# Reading a nanobody interface, mutant by mutant

The target, a HigA family addiction module antidote protein from Spirochaetales (possibly a single domain of it): MDKDTYRIDLGTFGDYIKEDWMEPLGLSAYRLAKDIGISSAALGKILAGKNRMSNDVCWRLARYFGTSPNFFLTVQADYELRNSMDLFLKETEDLPVYNWGG

The starting nanobody, which is our binder: QVQLQESGGGLVQAGSSLRLACAATGSSDSMNLMGWYRQAPGKQRGMVAIIITSGTTNYADSVKGRFTISRDNAKNTVYLQMNSLKPEDTATYYCHAKRFPSSDDDGPPIDYWGQGTQVTVSS

Structure prediction before any mutation:
């Protein structure tokens, strides 16, 4: 696979929350923080990409939006992995690949 | 007054497909989030799939790869394509819609529920 095809600018997990959830739903950061019961400062750091979302905040978002309980953590992990793609590809290009049957 | 009307349920054999539809009527506003929940006898109602106006979706693990949710925003209608049905999918399927507050003056999110449609999958 061409390494350059993985260099799509995905933004951060905070950008995902703003763009895919808050904007389409008309939710401000102030209102979201209030409704899920966390401080505006705590939510703001998550949205700015400065802090990881905790398990506690994940449960609060999932209940508020009606998603599966682990949904937002799985998305956060995906962003973290994809944003480290160049390093992982370089550091693992020579690793052996296990052959499970074939 | 918002009303949700489900259709498309029925009795089918395992491995078959069904398509559920749910239309939201009685409001000029689009529902921000729509989805499907299901409840089997003796169990709690559980999320099956949700979709928001932007097209973002989430699925229960038990239905990923088999069920597809879609929506027609102009008609305020949500669809659930259910493929490769199993007896474990037998349940009453409820349409759900949710309106989120758009300003600090709005009240809490408002949930709307349909009356449910039965899906029965025989072995």
């Amino acid at each position: 696979m061409d390494k350059d095809t993985y260099r799509i600018d995905l933004g951060t997990f905070g950008d995902y929350i703003k763009e895919d959830w808050m904007e389409p739903l008309g939710l401000s950061a102030y209102r979201l923080a209030k409704d899920i019961g966390i401080s505006s400062a705590a939510l703001g750091k998550i949205l700015a990409g400065k802090n990881r979302m905790s398990n506690d905040v994940c449960w609060r978002l999932a209940r508020y939006f009606g998603t599966s309980p682990n949904f937002f953590l799985t998305v956060q992990a995906d962003y973290e992995l994809r944003n480290s793609m160049d390093l992982f590809l370089k550091e693992t290009e020579d690793l052996p690949v296990y052959n499970w049957g074939g | 007054q918002v009303q949700l009307q489900e259709s498309g349920g029925g009795l089918v054999q395992a491995g078959s497909s069904l398509r559920l539809a749910c239309a939201a009527t009685g409001s000029s506003d689009s529902m921000n989030l729509m989805g499907w929940y299901r409840q089997a006898p003796g169990k709690q109602r559980g999320m099956v799939a949700i979709i928001i106006t932007s097209g973002t979706t989430n699925y229960a693990d038990s239905v990923k790869g088999r069920f597809t949710i879609s929506r027609d925003n102009a008609k305020n209608t949500v669809y659930l394509q259910m493929n490769s049905l199993k007896p474990e999918d037998t349940a009453t399927y409820y349409c759900h819609a949710k309106r989120f507050p758009s300003s600090d003056d709005d009240g809490p999110p408002i949930d709307y529920w349909g009356q449910g449609t039965q899906v029965t999958v025989s072995s």

The site combines helical target residues, including W21, P24, L25, R31, Y64, F65 and F71, with loop residues such as L27, T67 and S68. The binder's CDR2 lies along target W21, P24, T67 and S68, while its CDR3 reaches across to target Y64 and R31.

Nothing here is measured: the structures and outcomes all come from computational prediction. Numbering is sequential along each chain, with no antibody scheme applied. Each mutant is built from the best design so far and compared with it.

## 1. Does N58D sacrifice predicted binding strength?

Result: No, predicted strength improves greatly, and N58D is carried forward.

Like asparagine, this CDR2 aspartate touches target T67 and F71 and hydrogen-bonds to target S68, including its backbone. The contacts don't explain the gain, though a charged carboxylate may be the better hydrogen-bond acceptor. Elsewhere, binder L33 picks up target L25 and F65, while CDR3 loses some contact with target L27 and R31.

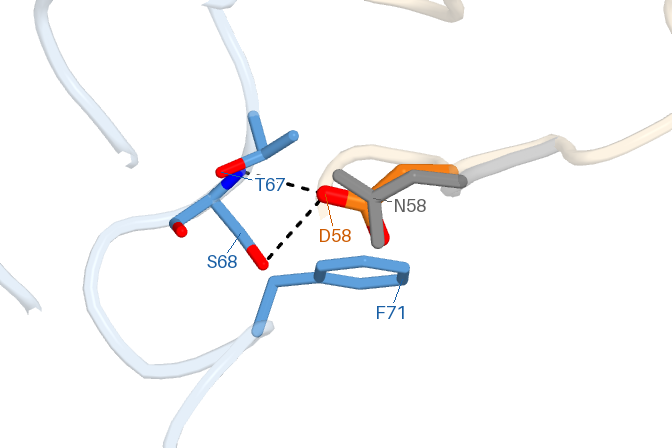
N58D beside target T67, S68 and F71, with the old side chain gray, the new one orange and target residues blue. The close-ups each come from a single predicted structure, whose polar contacts are dashed; some don't hold up in repeat predictions, and the text doesn't count them.

## 2. Any predicted binding penalty from P108R?

Result: Yes, the model shows a penalty, so P108 stays.

Either residue only grazes target R31, and binder D105 even gains a backbone hydrogen bond to it. Perhaps proline usefully stiffens CDR3, or one arginine is unwelcome near another.

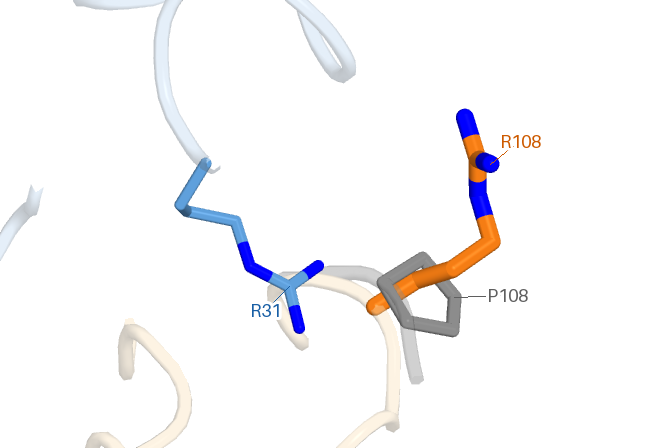
P108R with target R31.

## 3. Could F100S+S103G+D104M cost the binder some of its predicted grip?

Result: Yes, the predicted grip loosens drastically, and the mutant is dropped.

The model can no longer place the binder reliably. In CDR3, F100 had rested against target L25, L27, Y64 and F65, S103 had no consistent contact, and D104's backbone had bonded to target R31. Trading an aromatic ring for serine on that hydrophobic patch is the likeliest cause, but it isn't tested alone.

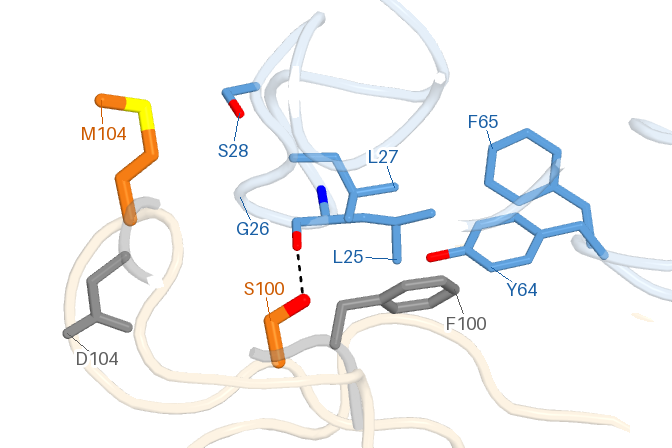
F100S and D104M with target L25, L27, Y64, F65 and neighbors.

## 4. Does N32M+T53V+S103E sacrifice modelled binding strength?

Result: No, modelled strength improves, and all three substitutions are kept.

In CDR2, V53 settles against target P24, which threonine only brushed. In CDR1, M32 gives up asparagine's hydrogen bond to that proline's backbone, and binder M31 replaces L33 against target L25. In CDR3, E103 skims target S28 and R31. Better nonpolar coverage of P24 is plausible, but no single substitution can claim the gain.

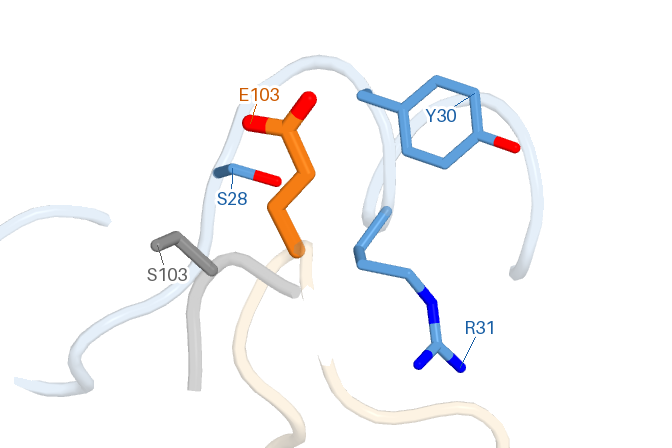
S103E with target S28, Y30 and R31.

## 5. Any predicted binding penalty from D58N?

Result: Yes, a penalty is predicted, and D58 stays.

Restoring asparagine preserves the contacts with target T67, S68 and F71, and binder M31 adds target G26. As in mutant 1, similar contacts give different outcomes, suggesting that the charge matters.

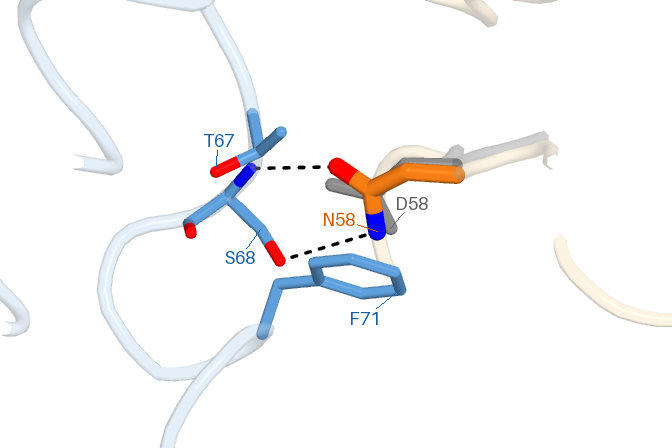
D58N with target T67, S68 and F71.

## 6. Could D106Q cost the binder some of its modelled grip?

Result: No, the modelled grip stays about as before, and D106 is retained.

Both side chains make only glancing contact with target R31, so this CDR3 charge seems to contribute little.

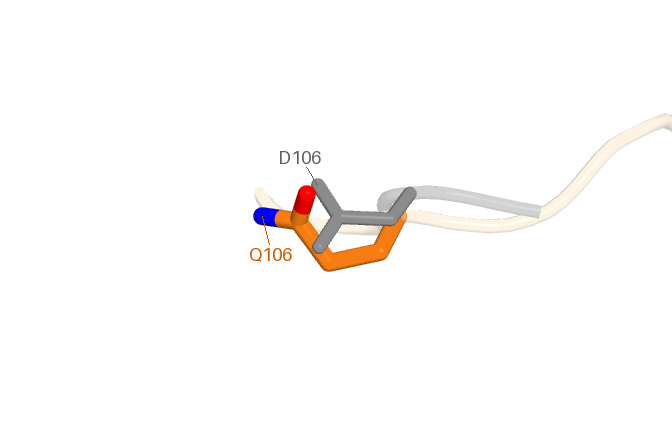
D106Q, with no target residue close enough to draw.

## 7. Does I52T+T57A+D58N sacrifice predicted binding strength?

Result: Yes, a great deal of predicted strength is sacrificed, and the mutant is discarded.

Binder I52 spans target W21 and L25, whereas the smaller, more polar threonine reaches only W21. Position 57 remains marginal to target F71. N58 bonds to the backbone of target S68 but loses the side-chain bond. D58N already hurts alone, and thinner hydrophobic contact may add to the damage.

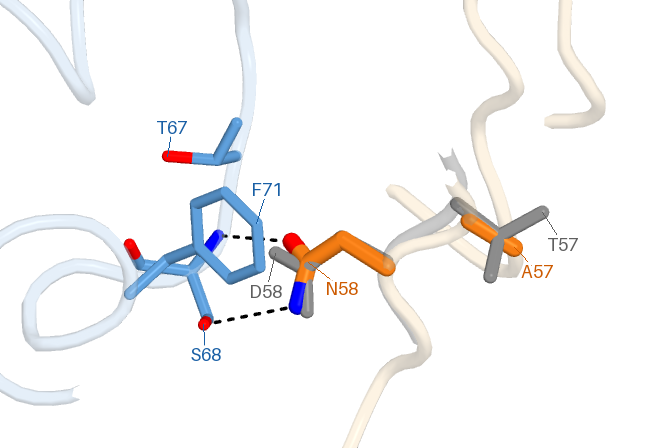
D58N and T57A with target T67, S68 and F71.

## 8. Any predicted binding penalty from D58L?

Result: Yes, a large computed penalty, so D58 stays.

Leucine touches target W21 and F71 but cannot reproduce aspartate's hydrogen bonds to target S68. Binder Y37 gains a bond to the backbone of target G66, while binder T56 leaves target W21. Despite its aromatic neighbors, this spot appears to need a polar group.

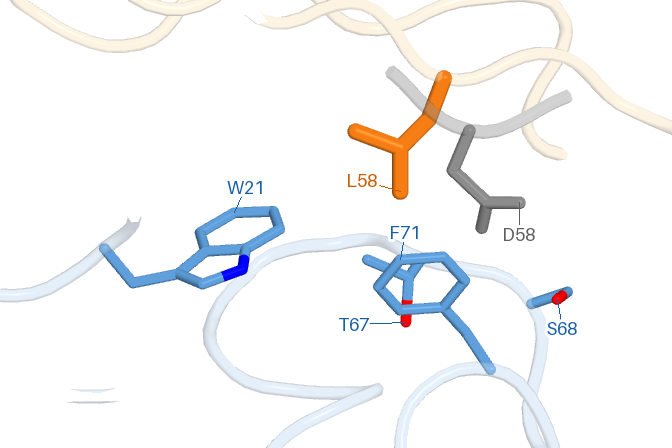
D58L with target W21, T67, S68 and F71.

## 9. Could E103S cost the binder some of its predicted grip?

Result: No, the predicted grip is essentially unchanged, and E103 remains.

Glutamate only skimmed target S28 and R31. The serine's backbone now bonds to R31, while binder D105's bond to it disappears. This reversal suggests that mutant 4 owed its gain to N32M, T53V or both.

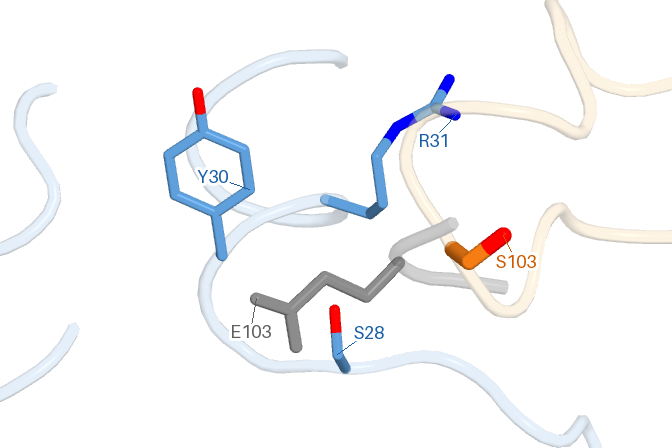
E103S with target S28, Y30 and R31.

## 10. Does T56V sacrifice modelled binding strength?

Result: No, modelled strength improves, and T56V joins the best design so far.

Valine is nearly threonine's shape, with a methyl replacing the hydroxyl. It keeps this CDR2 position against target W21 and adds target D20, although binder D58 slips off target T67. A nonpolar side chain probably suits the tryptophan ring better.

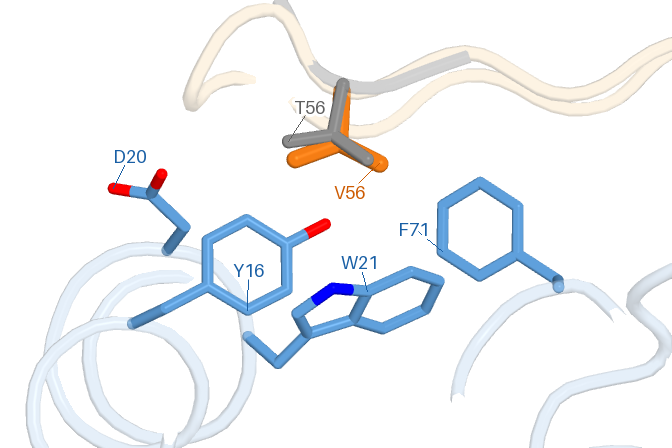
T56V with target Y16, D20, W21 and F71.

## 11. Any predicted binding penalty from S54R+S102E+D105W?

Result: Yes, the prediction shows a penalty, and none is kept.

In CDR2, S54 nestles against target D20 and P24 and hydrogen-bonds to D20's backbone. Arginine instead forms a salt bridge with D20 and bonds to the backbone of target E19. In CDR3, position 102 stays peripheral, and W105 preserves the backbone bond to target R31. These contacts reveal no clear culprit.

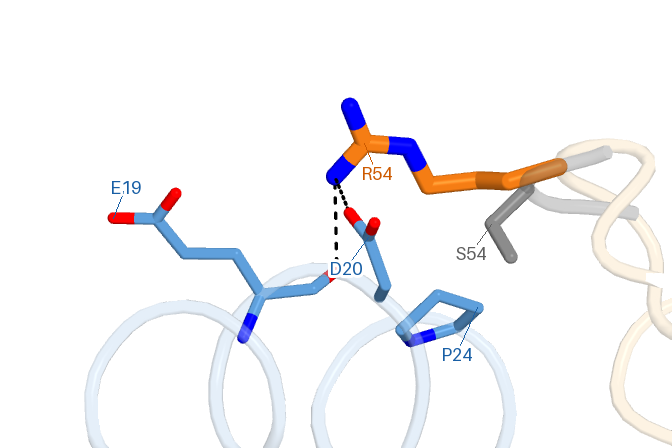
S54R with target E19, D20 and P24.

## 12. Could S54R alone cost the binder some of its modelled grip?

Result: Yes, the modelled grip loosens, so S54 stays.

The salt bridge with target D20 forms, but the bond to its backbone goes, and binder M31 and I52 both lose target L25. An exposed ion pair apparently cannot replace serine's close fit. S54R may therefore account for mutant 11 too.

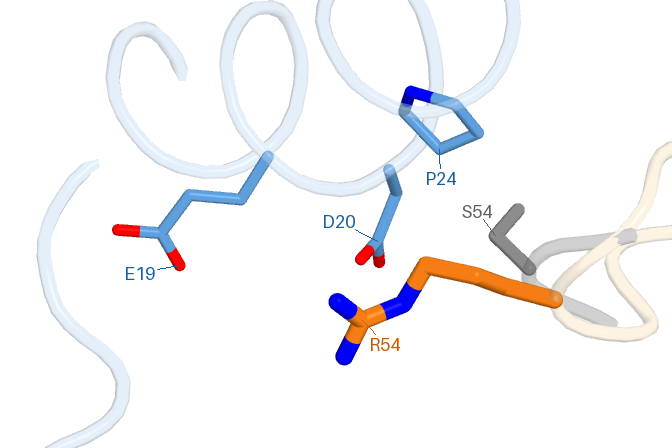
S54R on its own with target E19, D20 and P24.

## 13. Does L33S+P101K+G107A sacrifice predicted binding strength?

Result: Yes, predicted strength falls sharply, and the mutant is set aside.

In CDR1, L33 leans on target F65, which serine hardly reaches. In CDR3, lysine gives up most of P101's contact with target R31 and brings a like charge near it, while A107 keeps its backbone bond. Binder M47 and I52 lose target T67 and L25, respectively. Lost hydrophobic contact may outweigh a new salt bridge between binder D106 and target K34, but the blame can't be divided.

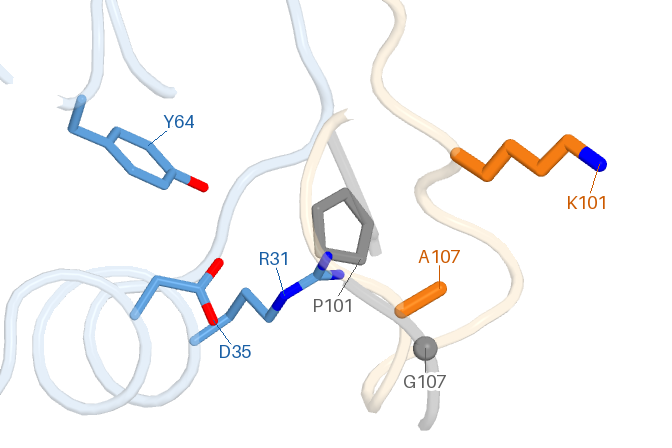
P101K and G107A with target R31, D35 and Y64.

## 14. Any predicted binding penalty from E103R?

Result: None is predicted, and no bonus either, so E103 remains.

In the best design so far, E103 lies against target Y30, whereas arginine just brushes target S28 and R31. With negative, neutral and positive residues faring alike, position 103 looks permissive.

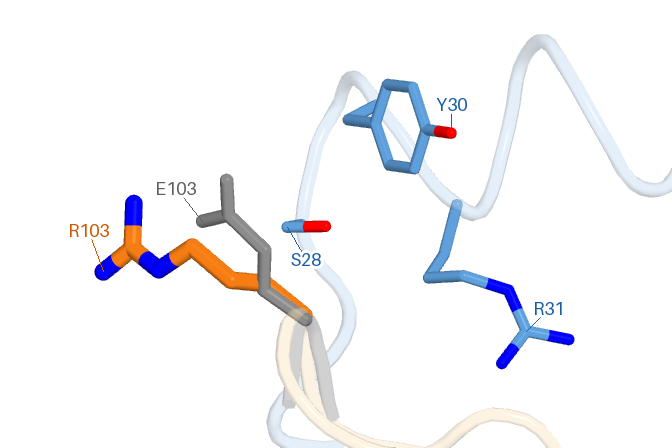
E103R with target S28, Y30 and R31.

## 15. Could M31I cost the binder some of its predicted grip?

Result: No, the predicted grip holds about steady, and M31 is retained.

Isoleucine in CDR1 loses methionine's contact with target G26 but keeps target L25. Either hydrophobic side chain seems adequate for covering that leucine.

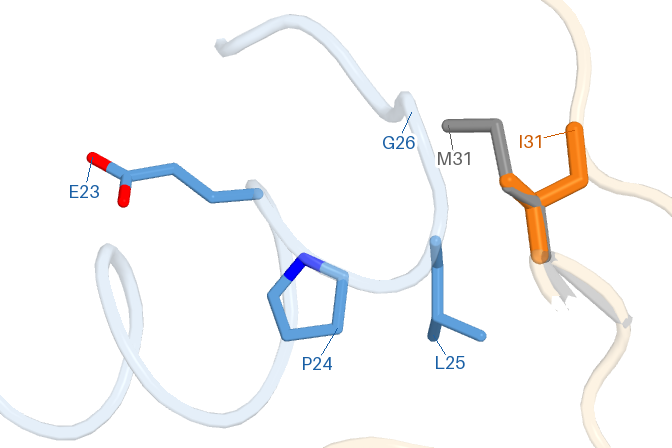
M31I with target E23, P24, L25 and G26.

## 16. Does G107R sacrifice modelled binding strength?

Result: No, modelled strength is preserved without a clear gain, so G107 stays.

This CDR3 position bonds to target R31 through its backbone, which arginine can do as well as glycine. The added side chain finds no partner on the target.

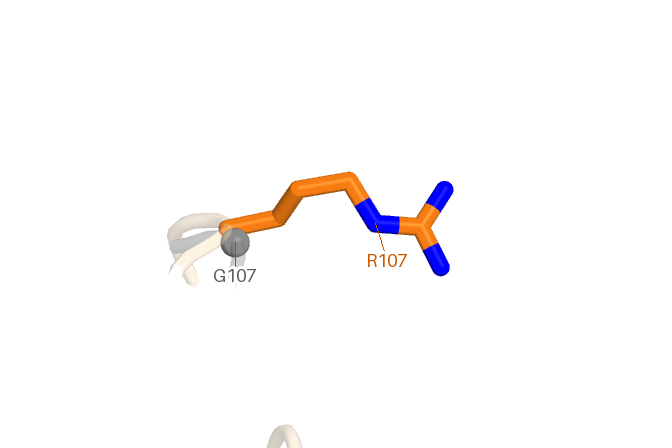
G107R, with no target residue near enough to show.

## 17. Any predicted binding penalty from I50R+K98M+D105N?

Result: Yes, a severe predicted penalty, and the mutant is dropped.

No dependable bound arrangement emerges. In CDR2, I50 had sat against target T67, where a long, charged arginine may not fit. In CDR3, methionine cannot supply K98's hydrogen bond to the backbone of target Y64. D105N seems less suspect, since that position bonded to target R31 through its backbone, but none is tested separately.

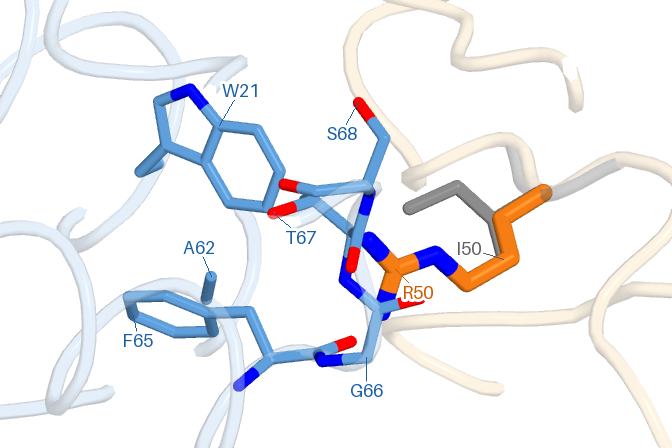
I50R laid onto the earlier design's pose, with target W21, F65, G66, T67 and neighbors.

## 18. Could D58S cost the binder some of its modelled grip?

Result: Yes, the modelled grip loosens, and D58 stays.

Serine touches target T67 and F71 and bonds to the backbone of target S68, but misses its side chain. Binder I50 gains target W21 without making up the loss. Since asparagine and leucine also fall short, aspartate's combination of reach and charge is the likely advantage.

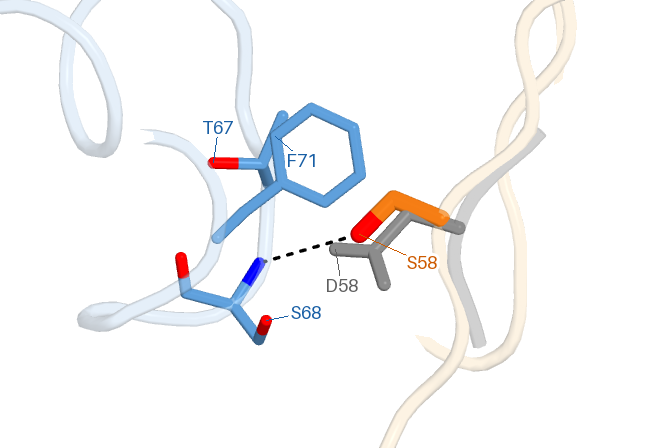
D58S with target T67, S68 and F71.

## The best design

The overall best is mutant 10, carrying N32M+T53V+T56V+N58D+S103E. Its interface is modelled with confidence, and it is predicted to bind far better than the starting nanobody.

Its sequence: QVQLQESGGGLVQAGSSLRLACAATGSSDSMMLMGWYRQAPGKQRGMVAIIIVSGVTDYADSVKGRFTISRDNAKNTVYLQMNSLKPEDTATYYCHAKRFPSEDDDGPPIDYWGQGTQVTVSS

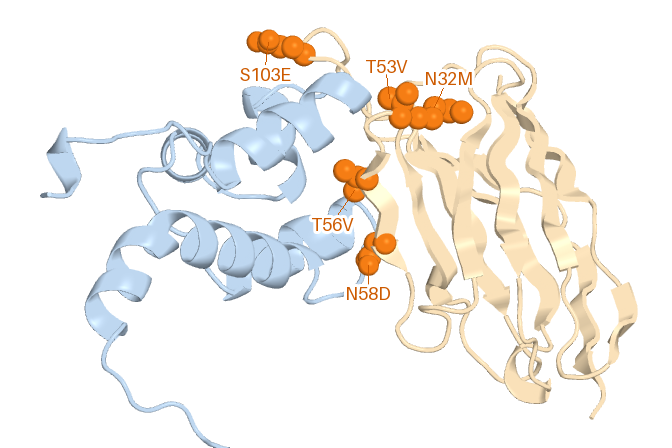
The whole final complex, with the target pale blue, the binder pale orange and side chains that differ from the start as orange spheres.

## What this target wants

The predictions most clearly favor aspartate at binder position 58, hydrogen-bonded to target S68. Nearby, they favor valine over threonine at 56, against target W21, and serine over arginine at 54, beside target D20.

They also favor hydrophobic cover for target P24, L25, Y64 and F65, supplied by binder V53, I52, L33, F100 and either methionine or isoleucine at 31. Binder I50 against target T67, K98 at the backbone of target Y64, and P101 against target R31 look worth preserving too. Apart from position 31, that evidence comes from combined substitutions.

Binder positions 103, 106 and 107 tolerate the changes tried singly, probably because their contacts are peripheral or made through the backbone. The predictions argue against replacing D58, putting arginine at 54 or 108, or making the hydrophobic contact residues small or charged.